Point mutations in an antibody Fv directed at a helix-turn-helix XRE-family like protein

Target, a helix-turn-helix XRE-family like protein: MNKRKSCVTYLYQDSLARRMKELGVSRSELATMTGLSPCTILTACNGRPVSVRTIAKILEHLQVDPSEEDDYWGIDPV

Starting Fv: VH: EVQLVQSGAEVKKPGASVKVSCKASGFDLTDYFMHWVRQRPGQGLEWIGWIDSDEGKTMFDPKFQGKARITVDASISTAYLELSRLRSDDTAVYYCSRLFSGYWGQGTLVTVSS VL: AVVMTQTPLSLPVTLGQPASISCKSSQSLQKSGGTSFLNWFQQRPGQSPKRLIYLASSRASGVPDRFSGSGSGTDFTLKISRVEAEDLGVYYCWQNYDRLITFGQGTKLEIK

In silico complex, binder last:
């Protein structure tokens, strides 16, 4: 029996896009910085579900202040 | 709160190995890279390498390639640095760190004396 | 590998006076949109390093406004407008342009 998701996590598109623009970081550069696949970066940048782990890697490498991380991502019920 | 607590000081002879532990609390270790950094007496910081704790992938400064090994035991939220073939100039304080977030362990003094 | 060069390595200061530390990288730390991935740590005597400045000019949480970072590309500067006793210690620049990290040699800020 497969484990069922109770929620999905995602990066807010407007917050992520704004941060990447502030830093001048392209999606390609973000993939290189984080070690995440281009597909994962595309999914994240389009506001689609990604793991908490993916969110943490992206926010850390974009040097988001730990006190501001909650402005970047959300949790929704499935 | 985020804490990184390291194992105690070690005294070793040249040629031996050492394994330093770093226990994480207040966060899921598998969500972040763990970095290891050393500081030799009277000298600056030297980056050793990182581990991506969820996949076990590592990267090292070329200076430490083949000398350092970084591992994680996620079941006990602990990262490890192992150094082999110790020399006297490996005497240093060794830190684990969530480098980009600014969280550091207290440091572990490893003394290598002949 | 990216080499980070700090000057001076030792900086004698008088309390209440300004201090300035230079950091140069062997290659540009600037991403396509113009931001440079250059950071500063402060290490007080007997303590672990602490986050001071990130992304060349952003102060970390809790860092007093007497600290400022500037520069881009390959040339960076950390300034302290008025040195206080608690500012004594060693300052390191470091780069995270990619996943290979390098530190400058450190600049020891000490009383004249």

The site was largely helical. The antibody heavy chain (HC) faced target Arg53, Ala56, Lys57, Glu60 and His61, while the light chain (LC) covered target Leu23, the Gly24–Val25 loop, Glu29, Thr32, Met33 and Gln63. All structures and binding outcomes described here came from computation, and none from experiment. Residues were numbered sequentially along each chain rather than by an antibody scheme. Each variant was built on, and compared with, the best design up to that point, termed the incumbent.

(1) With HC Asp54→Ser/HC Ser101→Lys, the Fv was predicted to bind about as well as the starting design, which remained the incumbent. In CDR-H2, serine still lay against target Arg53 but replaced a salt bridge with a hydrogen bond. In CDR-H3, where HC Ser101 had only grazed target Glu60, lysine packed against that residue, hydrogen-bonded to the target Val64 backbone and paired with target Glu69. The salt bridge gained may have offset the one lost, although neither mutation was tested alone.

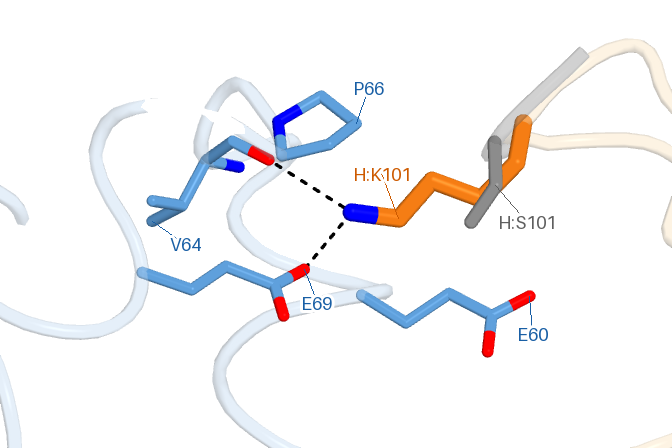
HC Ser101→Lys, with the old side chain in gray, the new one in orange, and target Glu60, Val64, Pro66 and Glu69 in blue. The close-ups each come from a single predicted structure, whose polar contacts are dashed; some don't hold up in repeat predictions, and the text doesn't count them.

(2) After LC Thr35→Ala, the modelled interface was plausibly more stable, and this variant became the incumbent. The CDR-L1 threonine had rested on target Leu23 and hydrogen-bonded to the backbone of target Glu22 and Leu23. Alanine kept the packing and bonded to Leu23 backbone to backbone. The hydroxyl thus appeared dispensable, and a smaller side chain may have let the two main chains pair more easily.

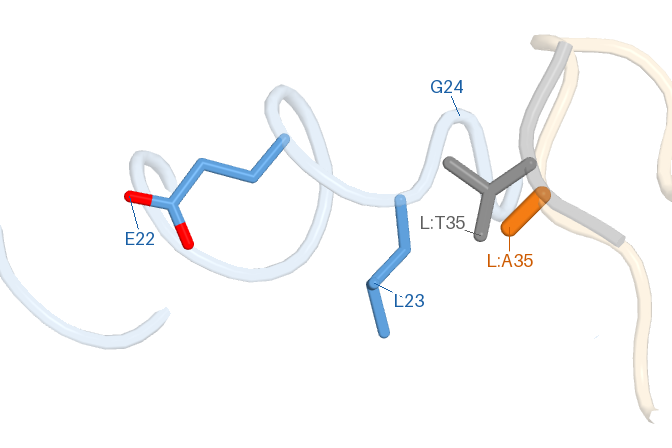
LC Thr35→Ala beside target Glu22, Leu23 and Gly24.

(3) Relative to the incumbent, LC Gly34→Pro/LC Phe37→Gly gave a far poorer predicted binder and was discarded. In CDR-L1, LC Gly34 had made only glancing contact with target Leu23 and Gly24, whereas LC Phe37 had covered target Val25 and Met33. The variant could not be placed reliably on the target, so its contacts were unknown. Loss of the ring, a proline-imposed constraint on the loop, or both could have been responsible.

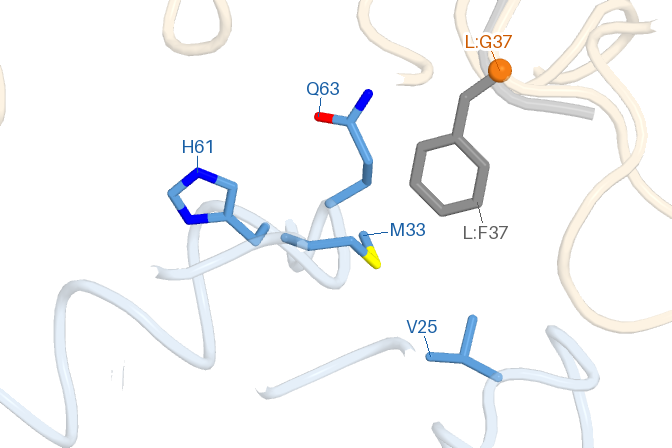
LC Phe37→Gly, superimposed on the earlier design's pose, with target Val25, Met33, His61 and Gln63.

(4) The computed effect of LC Lys31→Ala on binding was essentially flat, and the incumbent was retained. This CDR-L1 lysine had stretched across target Val25, Glu29 and Met33, of which alanine reached only Val25. Elsewhere, LC Tyr97 gained a hydrogen bond to target Glu29, and HC Phe33 gained packing against target His61, which may have compensated for the shorter side chain.

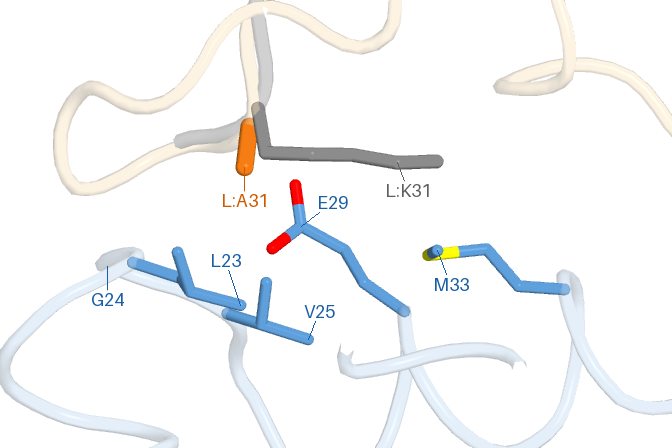
LC Lys31→Ala near target Val25, Glu29 and Met33.

(5) When LC Asn39→Thr was made, the Fv was predicted to bind far worse, and the mutation was dropped. The asparagine, at the end of CDR-L1, had hydrogen-bonded to target Gln63, and no dependable binding geometry emerged with threonine. The shorter, branched side chain may have failed to reach that partner or disturbed the base of the loop.

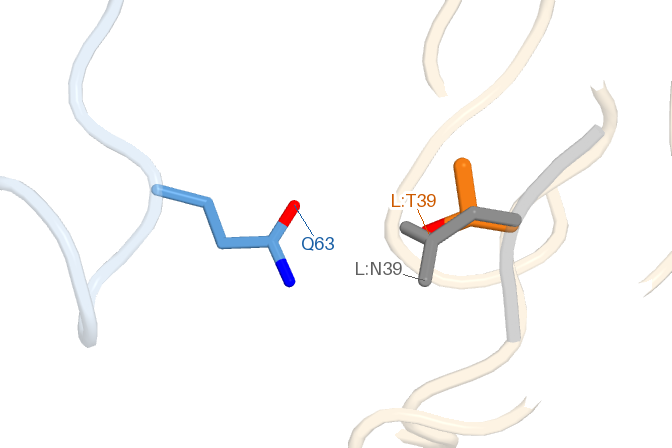
LC Asn39→Thr and target Gln63.

(6) LC Phe37→Met left the modelled interface plausibly less stable and was not kept. Where the ring had packed against target Val25 and Met33, methionine only brushed target Met33 and Gln63. Hydrophobicity alone seemed insufficient, perhaps because a flexible chain could not supply the broad, rigid face of phenylalanine.

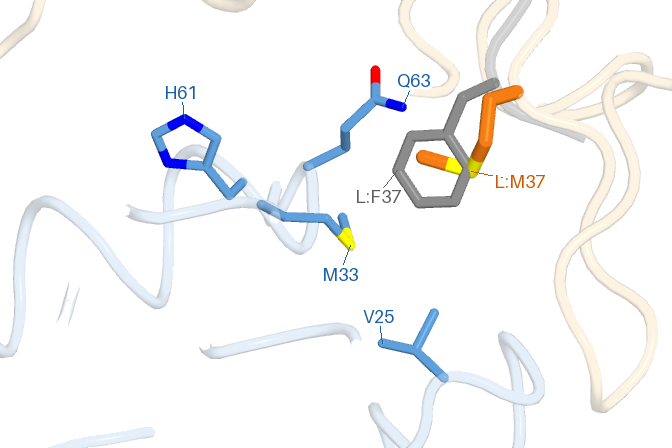
LC Phe37→Met among target Val25, Met33, His61 and Gln63.

(7) Compared with the incumbent, LC Lys31→Asn made the Fv a poorer predicted binder, so lysine stayed. Asparagine gave up the packing on target Val25, Glu29 and Met33 for a hydrogen bond to the target Leu23 backbone. Neighbouring contacts also disappeared: the backbone hydrogen bonds from LC Ser32 to target Glu29 and from LC Ala35 to target Leu23, and the packing of LC Phe37 against target Val25. Because alanine had been tolerated here, the likelier cause was a shift of CDR-L1 induced by asparagine, rather than the absence of lysine.

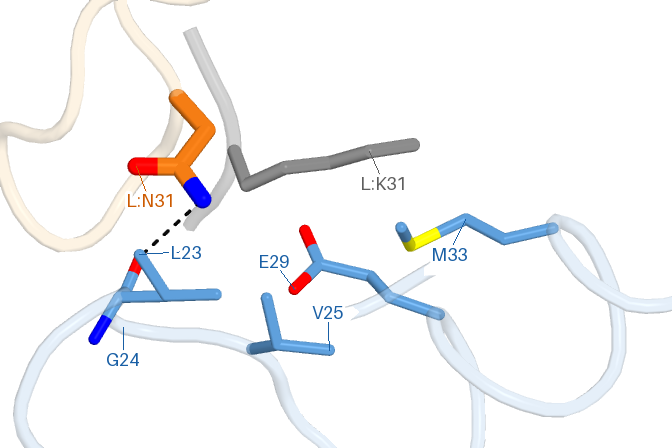
LC Lys31→Asn with target Leu23, Val25, Glu29 and Met33.

(8) For HC Ser101→Pro, the computed outcome was about neutral for binding, and the incumbent stood. Serine had hydrogen-bonded to target Glu60 in this background, whereas proline lay against target Pro66. The adjacent HC Phe100 moved its contacts from target His61 to Gln63 and Val64, and LC Phe37 also met target Gln63. These gains and losses apparently balanced.

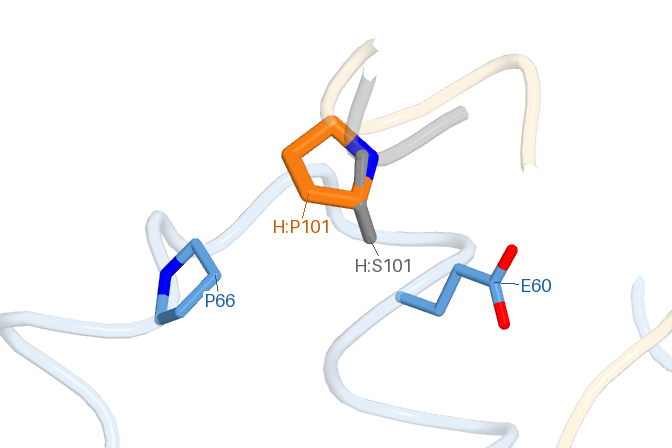
HC Ser101→Pro with target Glu60 and Pro66.

(9) With HC Asp31→Tyr, the Fv was expected to bind better, and the mutation was carried forward. The CDR-H1 aspartate had packed only against target Arg53, while tyrosine spread over target Val52, Arg53 and Ala56. HC Phe33 also gained contact with target His61, and HC Ser101 lost its hydrogen bond to target Glu60. Despite the arginine's charge, this helix face offered considerable nonpolar surface, which probably suited a ring better than a short carboxylate.

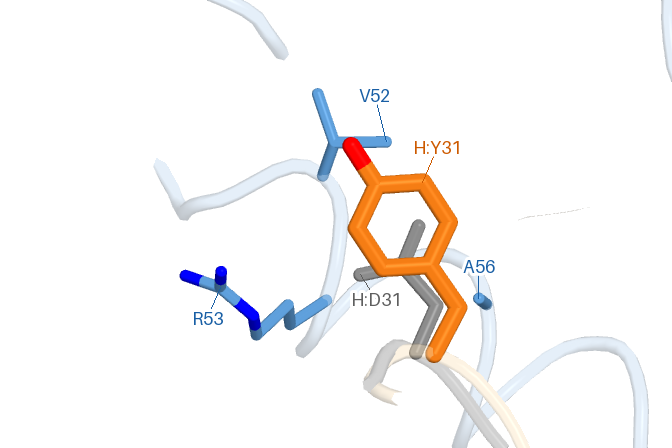
HC Asp31→Tyr beside target Val52, Arg53 and Ala56.

(10) After HC Tyr31→Asp/LC Gly33→Leu, the interface was predicted to be much less stable, and neither mutation was adopted. The reversion gave up contact with target Val52 and Ala56. In CDR-L1, glycine had formed a main-chain hydrogen bond with target Gly24, a residue that leucine scarcely reached. The hydrogen bond from HC Thr30 to target Arg53 and the salt bridge from HC Asp54 to target Lys57 were also lost. Undoing variant 9 presumably explained part of the decline. Its size suggested a further cost from leucine, which was not tested alone.

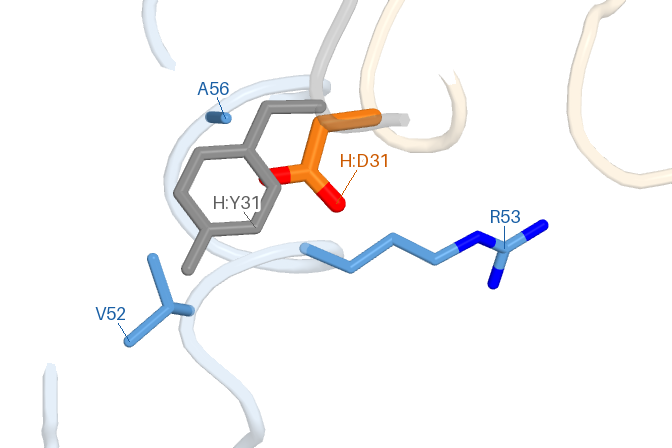
HC Tyr31→Asp with target Val52, Arg53 and Ala56.

(11) Relative to the incumbent, HC Tyr32→Met produced a much poorer predicted binder and was rejected. This CDR-H1 tyrosine had rested on target Ala56, and the methionine variant yielded no trustworthy model of the complex. That modest contact hardly explained so large an effect; the ring may also have supported the shape of the loop.

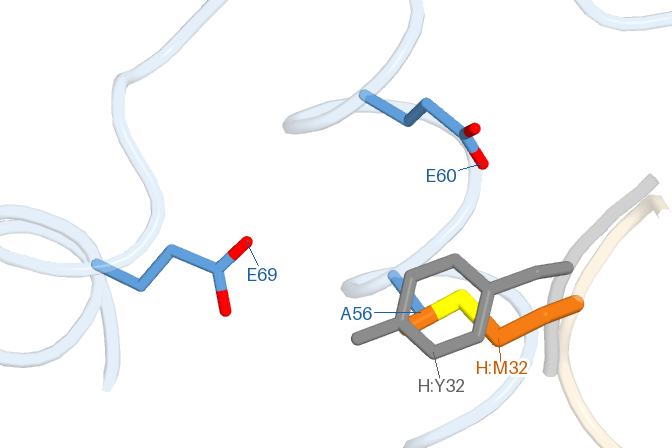
HC Tyr32→Met near target Ala56, Glu60 and Glu69.

(12) LC Phe37→Met, repeated in the background containing HC Tyr31, was computed to be strongly negative for binding and was again dropped. Phenylalanine had still covered target Val25 and Met33, and this time the orientation of the methionine variant was uncertain. The result agreed in direction with variant 6, although the contacts did not explain the greater penalty.

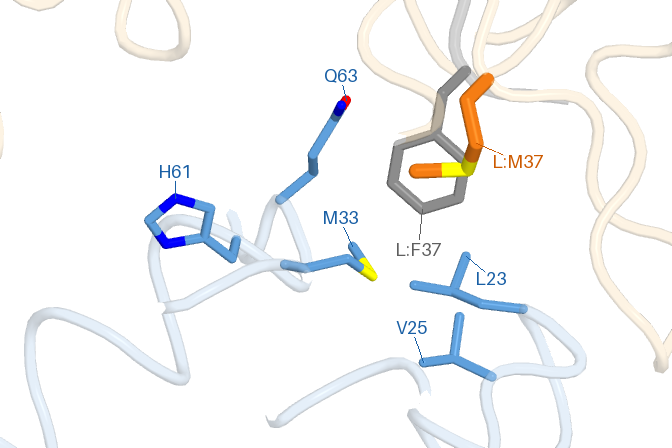
LC Phe37→Met with target Leu23, Val25, Met33, His61 and Gln63.

(13) When LC Ala35→Lys was introduced, the Fv was predicted to bind far worse, and alanine was retained. Lysine preserved both the packing and the main-chain hydrogen bond with target Leu23 and added packing against target Glu22, so lost contacts could not account for the result. It formed no salt bridge, however, and confining a long, charged side chain may have been costly. Together with variant 2, this pointed to a preference for a small residue.

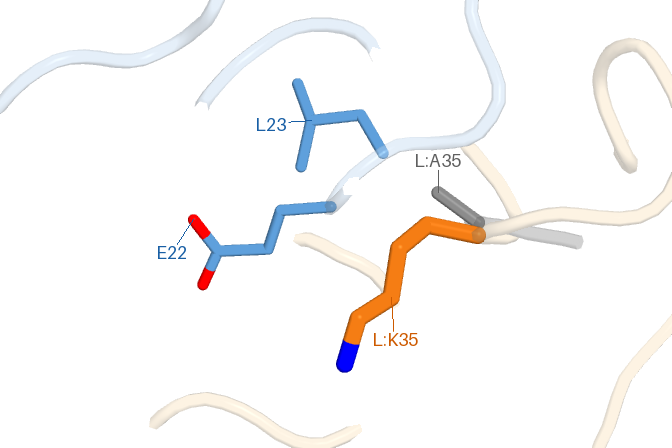
LC Ala35→Lys beside target Glu22 and Leu23.

(14) Following HC Phe33→Trp/LC Arg99→Tyr, the modelled interface was plausibly more stable, and both mutations entered the incumbent. In CDR-H1, tryptophan kept the contact with target His61 and exchanged target Lys57 for Thr34. In CDR-L3, arginine had only skimmed target Thr32, Met33 and Gly35, whereas tyrosine settled against Thr32. In addition, HC Glu55 met target Leu36, HC Lys57 hydrogen-bonded to the target Gly35 backbone, and HC Arg98 formed a salt bridge with target Glu60. The new rings may have improved the fit around target residues 32–36, but their contributions could not be separated.

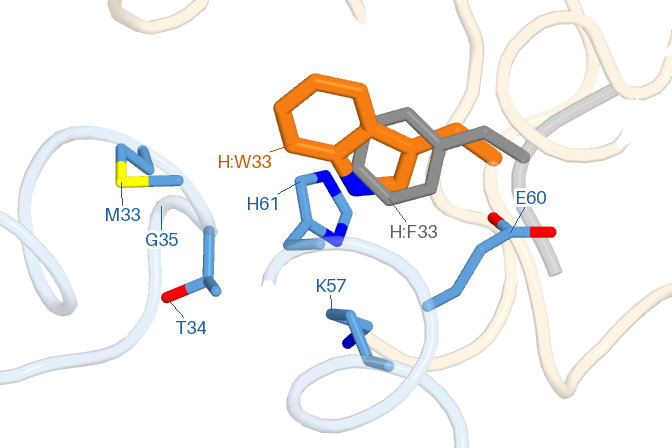
HC Phe33→Trp among target Met33, Thr34, Gly35, Lys57, Glu60 and His61.

(15) Against that incumbent, HC Ser101→Leu made the Fv a better predicted binder and was adopted. Serine had regained its hydrogen bond to target Glu60, and leucine traded it for packing against target Pro66. Proline had made the same exchange without benefit in variant 8, so reaching Pro66 was not sufficient in itself. Leucine may have supplied nonpolar contact without constraining CDR-H3 or displacing HC Phe100, although the backgrounds also differed.

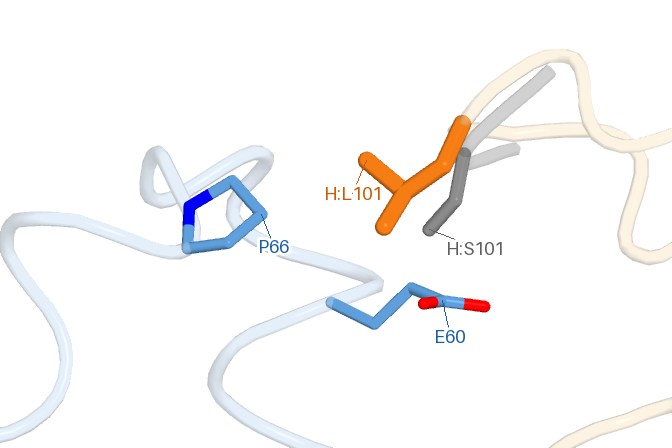
HC Ser101→Leu with target Glu60 and Pro66.

(16) The computed outcome of HC Tyr32→Leu was negative for binding, and the incumbent was unchanged. Tyrosine had packed against target Ala56 and Glu60, whereas leucine held no consistent contact. HC Asp28 and HC Thr30 lost their polar bonds to target Arg53, and HC Tyr31 left target Val52. HC Val2 and HC Phe27 instead met target Pro66, while HC Asp28 approached the like-charged target Asp70. As with variant 11, the inference was that the ring helped position CDR-H1.

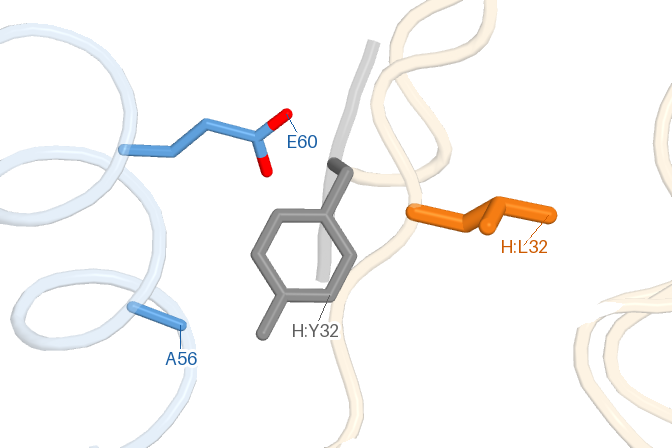
HC Tyr32→Leu near target Ala56 and Glu60.

The best design overall was variant 15, which carried HC Asp31→Tyr/HC Phe33→Trp/HC Ser101→Leu/LC Thr35→Ala/LC Arg99→Tyr. It was predicted to bind far better than the starting Fv, and its interface was modelled with confidence.

Final Fv: VH: EVQLVQSGAEVKKPGASVKVSCKASGFDLTYYWMHWVRQRPGQGLEWIGWIDSDEGKTMFDPKFQGKARITVDASISTAYLELSRLRSDDTAVYYCSRLFLGYWGQGTLVTVSS VL: AVVMTQTPLSLPVTLGQPASISCKSSQSLQKSGGASFLNWFQQRPGQSPKRLIYLASSRASGVPDRFSGSGSGTDFTLKISRVEAEDLGVYYCWQNYDYLITFGQGTKLEIK

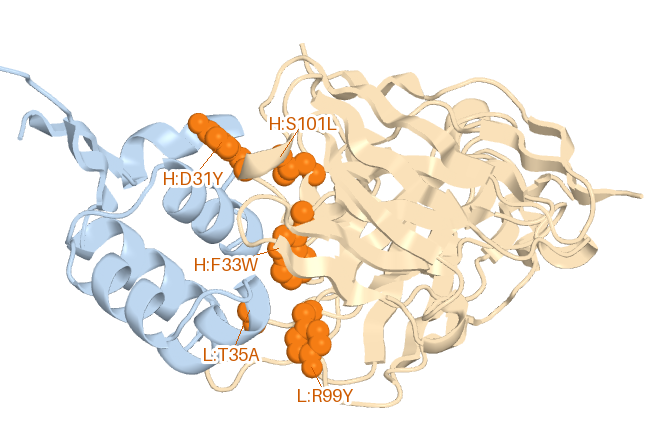
The final complex, with the target in pale blue, the Fv in pale orange and the side chains that differ from the start as orange spheres.

On the heavy chain, the predictions favored an aromatic CDR-H1: HC Tyr31 over target Val52, Arg53 and Ala56, and HC Tyr32 over target Ala56 and Glu60. HC Trp33, on target Thr34 and His61, was favored jointly with LC Tyr99 on target Thr32. In CDR-H3, leucine was preferred at HC 101 against target Pro66, next to HC Phe100 on target Glu60 and His61. Complementary charges surrounded this packing, with HC Asp28 meeting target Arg53, HC Asp52 and HC Asp54 meeting target Lys57, and HC Arg98 meeting target Glu60, although none was tested in isolation.

On the light chain, the predictions favored small residues, LC Ala35 and probably LC Gly33, for backbone pairing with target Leu23 and Gly24, and the ring of LC Phe37 over target Val25 and Met33. They also favored keeping LC Asn39, even though its bond to target Gln63 was not among the final contacts. LC 31 accepted lysine or alanine. The mutations to avoid were nonaromatic replacements at HC 32 or LC 37, lysine at LC 35, asparagine at LC 31 and threonine at LC 39.